Biochemist: The target is a GxxExxY protein from a Euryarchaeota archaeon: MDRALSNTCDIIYELACEVNEELHYQYHSSMEESFQSALSSELRGKRFVFHSESVIELHYKGFPVKESKPDYIIMPGGPNKFEHNIVVEVKHLATPGLDKNRIQLFTYLNSGPTNNNPLTKSLRYGILLIWPALKNPTMSDDGRFAELSKPVPKPIMEIWRSTNTTKRTRFELLKSWE

Our starting design is a 63-residue minibinder: DDDRADAIQALKNFIRMLLFGSAADSSAVTVEDLEEAFRRKGSRYPRDVENLLEQLVDFEEEE

In silico complex, binder last:
Amino acid sequence: MDRALSNTCDIIYELACEVNEELHYQYHSSMEESFQSALSSELRGKRFVFHSESVIELHYKGFPVKESKPDYIIMPGGPNKFEHNIVVEVKHLATPGLDKNRIQLFTYLNSGPTNNNPLTKSLRYGILLIWPALKNPTMSDDGRFAELSKPVPKPIMEIWRSTNTTKRTRFELLKSWE
Amino acid sequence: DDDRADAIQALKNFIRMLLFGSAADSSAVTVEDLEEAFRRKGSRYPRDVENLLEQLVDFEEEE
Repeated sequence: MDRALSNTCDIIYELACEVNEELHYQYHSSMEESFQSALSSELRGKRFVFHSESVIELHYKGFPVKESKPDYIIMPGGPNKFEHNIVVEVKHLATPGLDKNRIQLFTYLNSGPTNNNPLTKSLRYGILLIWPALKNPTMSDDGRFAELSKPVPKPIMEIWRSTNTTKRTRFELLKSWE
Repeated sequence: DDDRADAIQALKNFIRMLLFGSAADSSAVTVEDLEEAFRRKGSRYPRDVENLLEQLVDFEEEE
């Protein structure tokens, strides 16, 4: 795995862990905007160049037919020495590794032939970031006290690469964090 | 810091790519140049340009 990519992913995962430590029990999973705003603030503080509203276009014979917005595009610049854009898909799920969690990321990585947006048309690297589900509190034997579980569960992160081997796109898992 | 300066230059290059089709266009060097170019000619991707300009301004306004 490319060293610059590995270093960038390590930094992103560390920031995700910091956000999760602060917000896990303070915000319900339905508060996705709070986690995304906090992660964006951390990325900006580290001087990452990224876009959280960039559009992936699909065209059919020159006509636009669909637009999708990935959660982030991490671009070269600042502490990120990797020379390719990295799309990030964020999920609030309890079960890492499910194929459903990866499908949207793979569609972004497969969009290049029909996408004219210069920021998103050459995506070959993608991060899946999964915020952990809330854990049930631990109840005392007499049911009079409850405690939030410690330590806080960590987010799961995966870095994928798309490649063409024949007439199809393949996806390779490069590394996971837990 | 070095990461801030690198991020500023990267943002300018991406904005130039969106406005002019090439990051190497030296005629728009400053934030003000890029803002004027966007006002004058617009962009096919105006939301992307606006977002990158906001980030650029935020970094330039830091101590």

Where does it sit?

Structural biologist: All structures and binding outcomes here are computed, not measured. The binder's first and third helices lie against the target's Arg44, its stretch from Arg47 to Ser54, and its loops around Gly78 and Pro118.

Biochemist: Say we mutate the binder's alanine 7 to lysine, phenylalanine 14 to tryptophan and glutamate 62 to phenylalanine. Gain, loss or no change?

Structural biologist: A large predicted loss, with no reliable placement. Lys7 may repel the target's Arg47, and Phe62 cannot keep the salt bridge to it. Trp14 also adds bulk where phenylalanine met the target's Val49, Met75, Pro76 and Leu119.

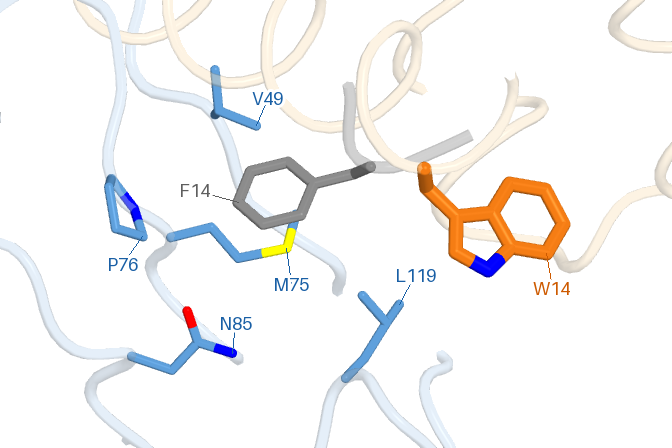
Phenylalanine 14 to tryptophan, overlaid on the earlier pose near target Val49, Met75 and Leu119, with the old side chain gray, the new orange and target residues blue. Each close-up shows one of several predicted models, with close polar atoms joined by dashes; some don't hold up in repeat predictions, and the text doesn't count them.

Biochemist: How do aspartate 3 to tyrosine, leucine 11 to glycine and leucine 52 to tyrosine alter recognition?

Structural biologist: Predicted recognition worsens sharply, leaving the pose uncertain. Glycine removes the side chain touching the target's Val49 and may loosen the helix. The tyrosines replace smaller residues beside the target's Arg47, Gly78 and Pro79, and its His51, respectively.

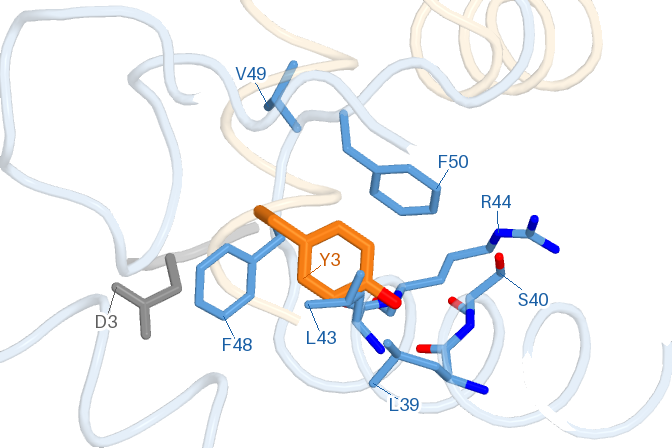
Aspartate 3 to tyrosine, overlaid on the earlier pose, with target Leu43, Arg44 and Phe48.

Biochemist: Does a variant with arginine 4 to glutamate, arginine 44 to asparagine and glutamine 55 to valine outperform the working design?

Structural biologist: No, it is predicted to do far worse, without a convincing pose. The binder's Arg4 lay against target Arg47, while its Arg44 only grazed target Asn116. Valine cannot reproduce Gln55's hydrogen bond to the target's Phe50 backbone, a plausible cost.

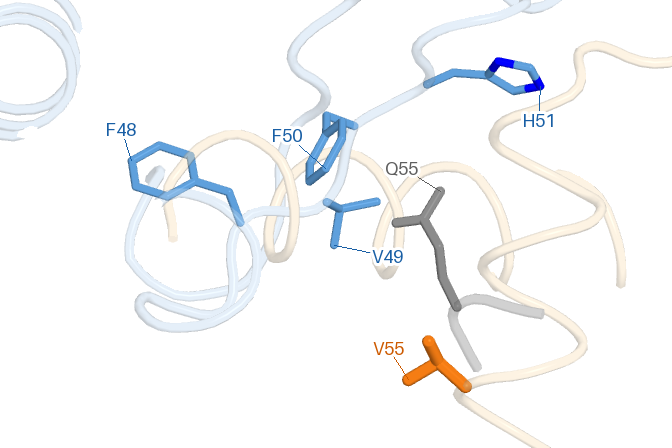
Glutamine 55 to valine, overlaid on the earlier pose beside target Val49, Phe50 and His51.

Biochemist: Are arginine 4 to alanine, leucine 18 to asparagine and phenylalanine 59 to tyrosine tolerated?

Structural biologist: No, predicted affinity falls steeply, and placement is unreliable. Ala4 shortens a side chain touching target Arg47, and Asn18 puts a polar group where leucine met target Pro118. Tyr59 keeps the ring that contacted target Arg44 and Arg47. Their effects cannot be separated.

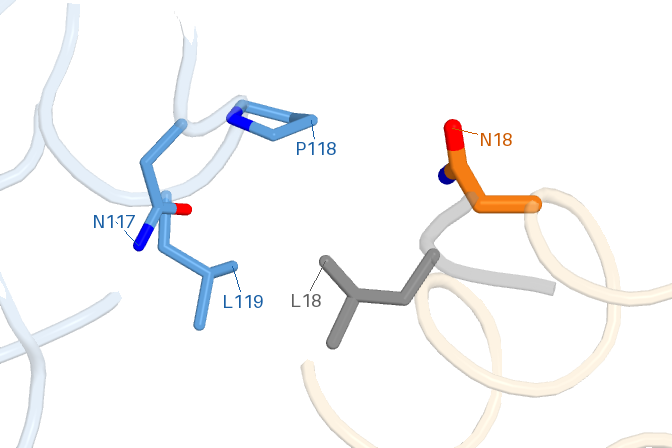
Leucine 18 to asparagine, overlaid on the earlier pose near target Pro118 and Leu119.

Biochemist: Suppose we try aspartate 25 to glycine and asparagine 51 to glutamine. What happens to binding?

Structural biologist: A large predicted loss, with no dependable pose. The binder's Asn51 touched target His51, and its Asp25 had no lasting target contact. Glycine might loosen that loop, but the contacts don't explain this.

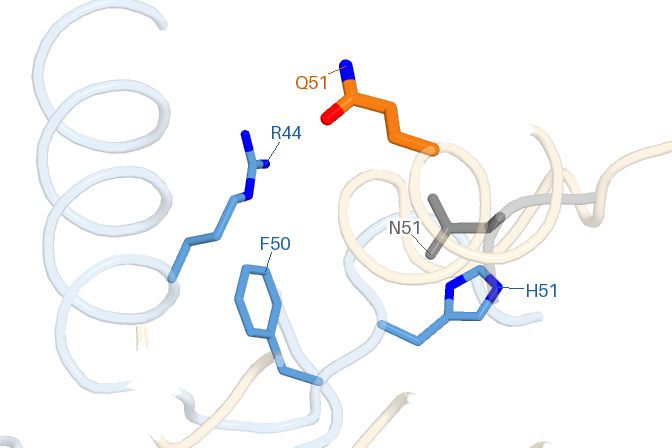
Asparagine 51 to glutamine, overlaid on the earlier pose near target Phe50 and His51.

Biochemist: What do phenylalanine 14 to asparagine, glutamate 54 to aspartate and phenylalanine 59 to tyrosine do to recognition?

Structural biologist: Predicted recognition improves, and this becomes the working design. Asp54 gains a salt bridge to target Arg44. Tyr59 keeps the ring's contacts and hydrogen-bonds to the target's Phe48 backbone. These gains may offset Asn14 retaining only target Leu119 from phenylalanine's hydrophobic patch. The binder's Asp3 also pairs with target Lys81, while its Asp1 loses target Arg47.

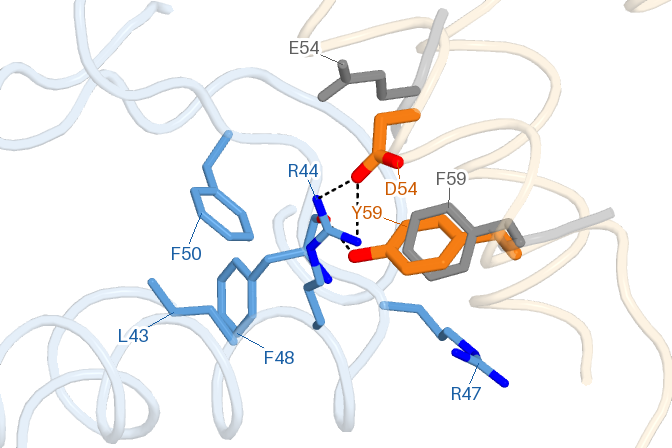
Phenylalanine 59 to tyrosine and glutamate 54 to aspartate, with target Arg44, Arg47 and Phe48.

Biochemist: Would asparagine 14 to glycine, leucine 18 to proline and glutamate 63 to methionine beat that design?

Structural biologist: No, predicted binding is far weaker and the pose uncertain. Glycine and proline could disrupt the first helix where it meets target Pro118 and Leu119. The binder's Glu63 had no stable contact.

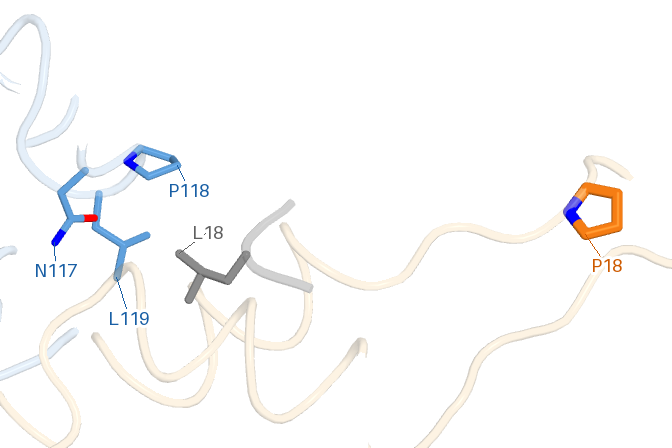
Leucine 18 to proline, overlaid on the earlier pose beside target Pro118 and Leu119.

Biochemist: Does affinity survive alanine 7 to glutamine, asparagine 14 to threonine and aspartate 48 to valine?

Structural biologist: No, it is predicted to plunge, with no trustworthy placement. Valine cannot make Asp48's hydrogen bonds to target His51, Ser54 and Asn117. Gln7 might crowd target Arg47, and Thr14 brings a branched side chain beside target Leu119.

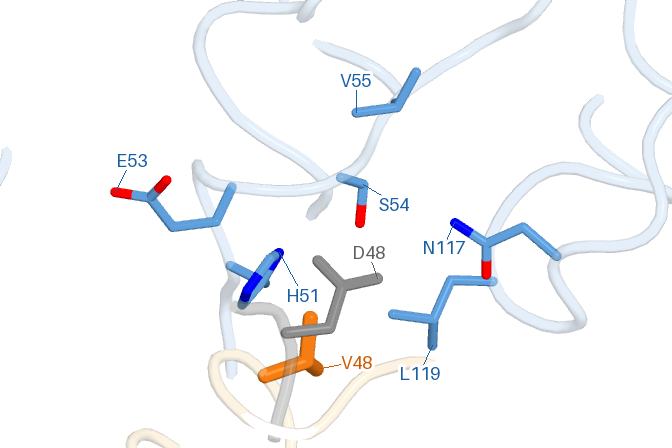
Aspartate 48 to valine, near target His51, Ser54 and Asn117.

Biochemist: Say we introduce arginine 47 to tyrosine, leucine 52 to valine and tyrosine 59 to tryptophan. Gain, loss or neither?

Structural biologist: A large predicted loss, and no clear pose. Removing the binder's Arg47 should relieve repulsion from target Lys69. However, Trp59 lacks tyrosine's hydroxyl for the target's Phe48 backbone, and Val52, beside target His51, suits a helix less well.

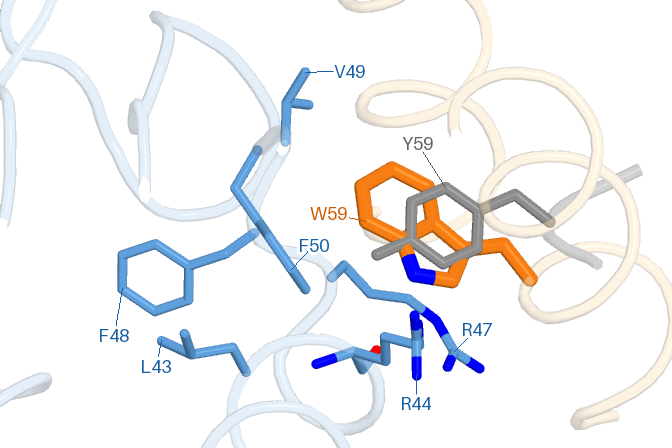
Tyrosine 59 to tryptophan, near target Arg44, Arg47 and Phe48.

Biochemist: How does recognition respond to alanine 7 to serine, arginine 44 to glutamate and aspartate 48 to arginine?

Structural biologist: It worsens greatly in the prediction, although Ser7 gains hydrogen bonds to the target's Arg47 and Gly78 backbone. Glu44 forfeits the salt bridge to target Glu57. Arg48 loses the hydrogen bonds to target Ser54 and Asn117, and the binder's Tyr45 loses those to target Asn116 and Asn117. Arginine may be too bulky there.

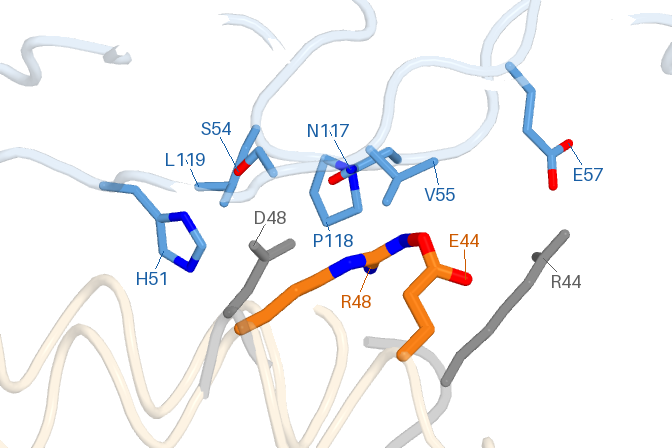
Aspartate 48 to arginine and arginine 44 to glutamate, with target His51, Glu57 and Asn117.

Biochemist: Do glutamate 35 to arginine, lysine 41 to tyrosine and asparagine 51 to glutamine outperform the working design?

Structural biologist: No, predicted binding is similar, so none is kept. Binder positions 35 and 41 make no lasting target contact either way. Gln51 still touches target His51 and adds a hydrogen bond to the target's Ser52 backbone, without an overall benefit.

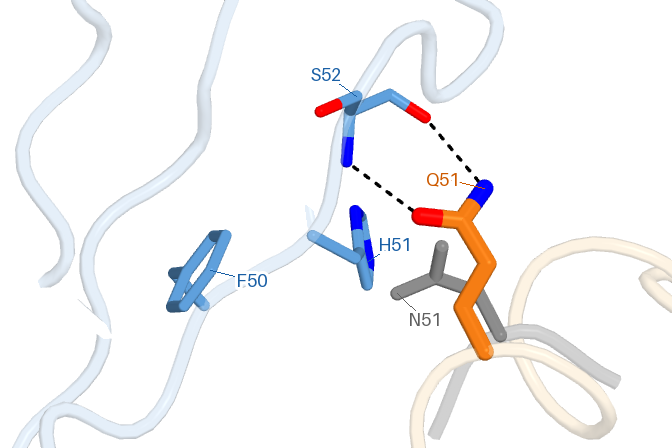
Asparagine 51 to glutamine, beside target His51 and Ser52.

Biochemist: Can the binder tolerate arginine 4 to glutamate, arginine 44 to methionine and aspartate 48 to serine?

Structural biologist: Yes, with predicted affinity about unchanged, so the working design stays. Glu4 turns repulsion from target Arg47 into a salt bridge. That may compensate for Met44 losing target Glu57 and Ser48 merely brushing the target. Aspartate's hydrogen bonds are apparently dispensable in this combination.

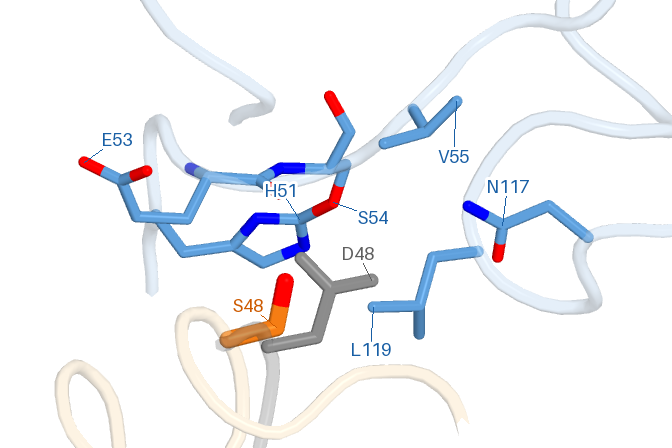
Aspartate 48 to serine, near target His51, Glu53, Ser54 and Leu119.

Biochemist: Suppose we make alanine 7 to valine, aspartate 48 to glutamate and leucine 52 to alanine. Which way does binding go?

Structural biologist: Far down in the prediction, with no credible pose. Val7 adds bulk against target Arg47, and Ala52 offers target His51 less surface. Glu48 keeps its charge but may be too long, consistent with serine being the only replacement tolerated there.

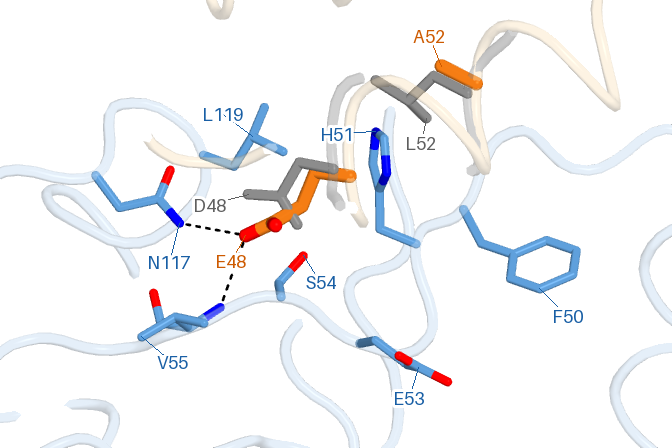
Aspartate 48 to glutamate and leucine 52 to alanine, near target His51, Ser54 and Asn117.

Biochemist: How do aspartate 3 to glutamate, asparagine 14 to phenylalanine and arginine 47 to lysine affect recognition?

Structural biologist: Predicted recognition is much poorer. Glu3 keeps target Pro79 but loses Gly78 and the Lys81 salt bridge, while Lys47 only skims target His51. Phe14 regains target Met75, yet the binder's Leu18 loses target Leu119. Even conservative swaps may upset the fit.

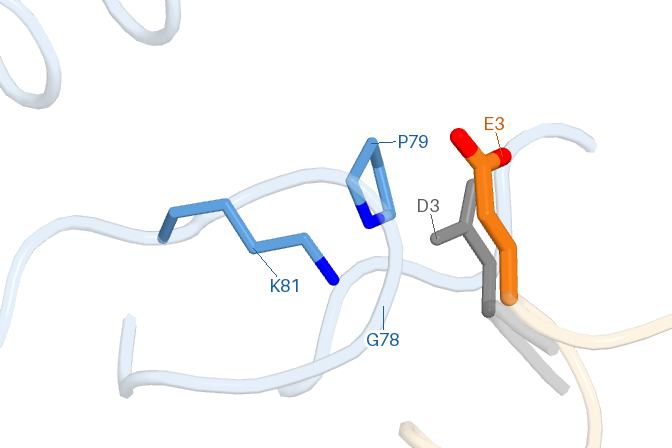
Aspartate 3 to glutamate, beside target Gly78, Pro79 and Lys81.

Biochemist: Is a variant with alanine 28 to aspartate, asparagine 51 to glutamine and glutamate 63 to glutamine stronger than the working design?

Structural biologist: Yes, it is predicted to be, and all three carry forward. Gln51 again reaches the target's Ser52 backbone, while binder positions 28 and 63 have no stable contacts. The binder's Leu52 now touches target Met75, and its Asp48 leaves target His51. Gln51 also appeared in a losing and a neutral step, so it cannot take sole credit.

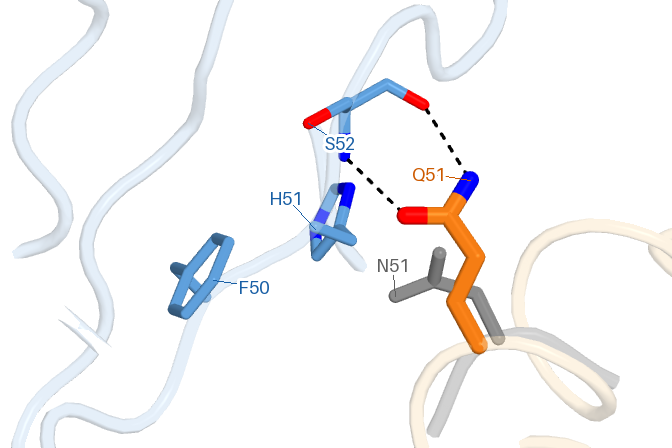
Asparagine 51 to glutamine, with target Phe50, His51 and Ser52.

Biochemist: Are glutamate 35 to arginine and leucine 52 to serine tolerated?

Structural biologist: Yes, predicted affinity even improves, and both are kept. Ser52 trades contact with target Met75 for a hydrogen bond to target His51. The binder's Asp48 regains that histidine, though its Asp54 loses target Arg44. A small hydroxyl may suit this spot, where tyrosine, valine and alanine accompanied losses. Arg35 makes no steady contact, but could contribute indirectly.

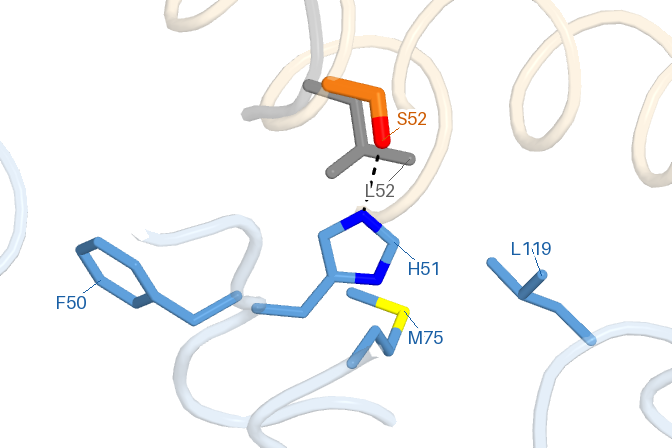
Leucine 52 to serine, near target His51 and Met75.

Biochemist: Which design is best overall?

Structural biologist: That one, with a confidently modelled interface and far better predicted binding than the start: DDDRADAIQALKNNIRMLLFGSAADSSDVTVEDLREAFRRKGSRYPRDVEQSLDQLVDYEEEQ

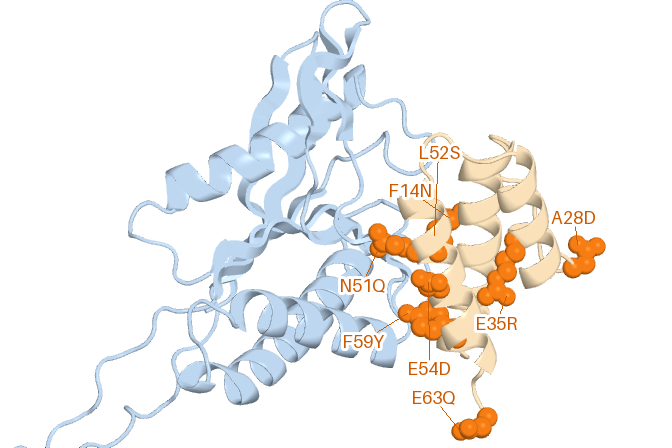
The final complex, with the target pale blue, the binder pale orange and side chains differing from the start as orange spheres.

Biochemist: What does this target want from a binder?

Structural biologist: The predictions favor polar side chains along the target's exposed strand: binder Tyr59, Gln55 and Gln51 hydrogen-bond to the backbone of target Phe48, Phe50 and Ser52, while binder Ser52 and Asp48 engage target His51. Binder Leu11 covers target Val49, and Met17, Leu18 and Tyr45 cover target Pro118, with Asn14 sufficing beside target Leu119.

Complementary charges surround these contacts. Binder Asp3, Asp58 and Glu62 meet target Lys81, Arg44 and Arg47, while binder Arg44 and Arg47 meet target Glu57 and Glu53.

The predictions favor keeping alanine at binder position 7 and a short polar residue at 48, and avoiding glycine or proline in the first helix. Since mutations always came in groups, these preferences remain inferences.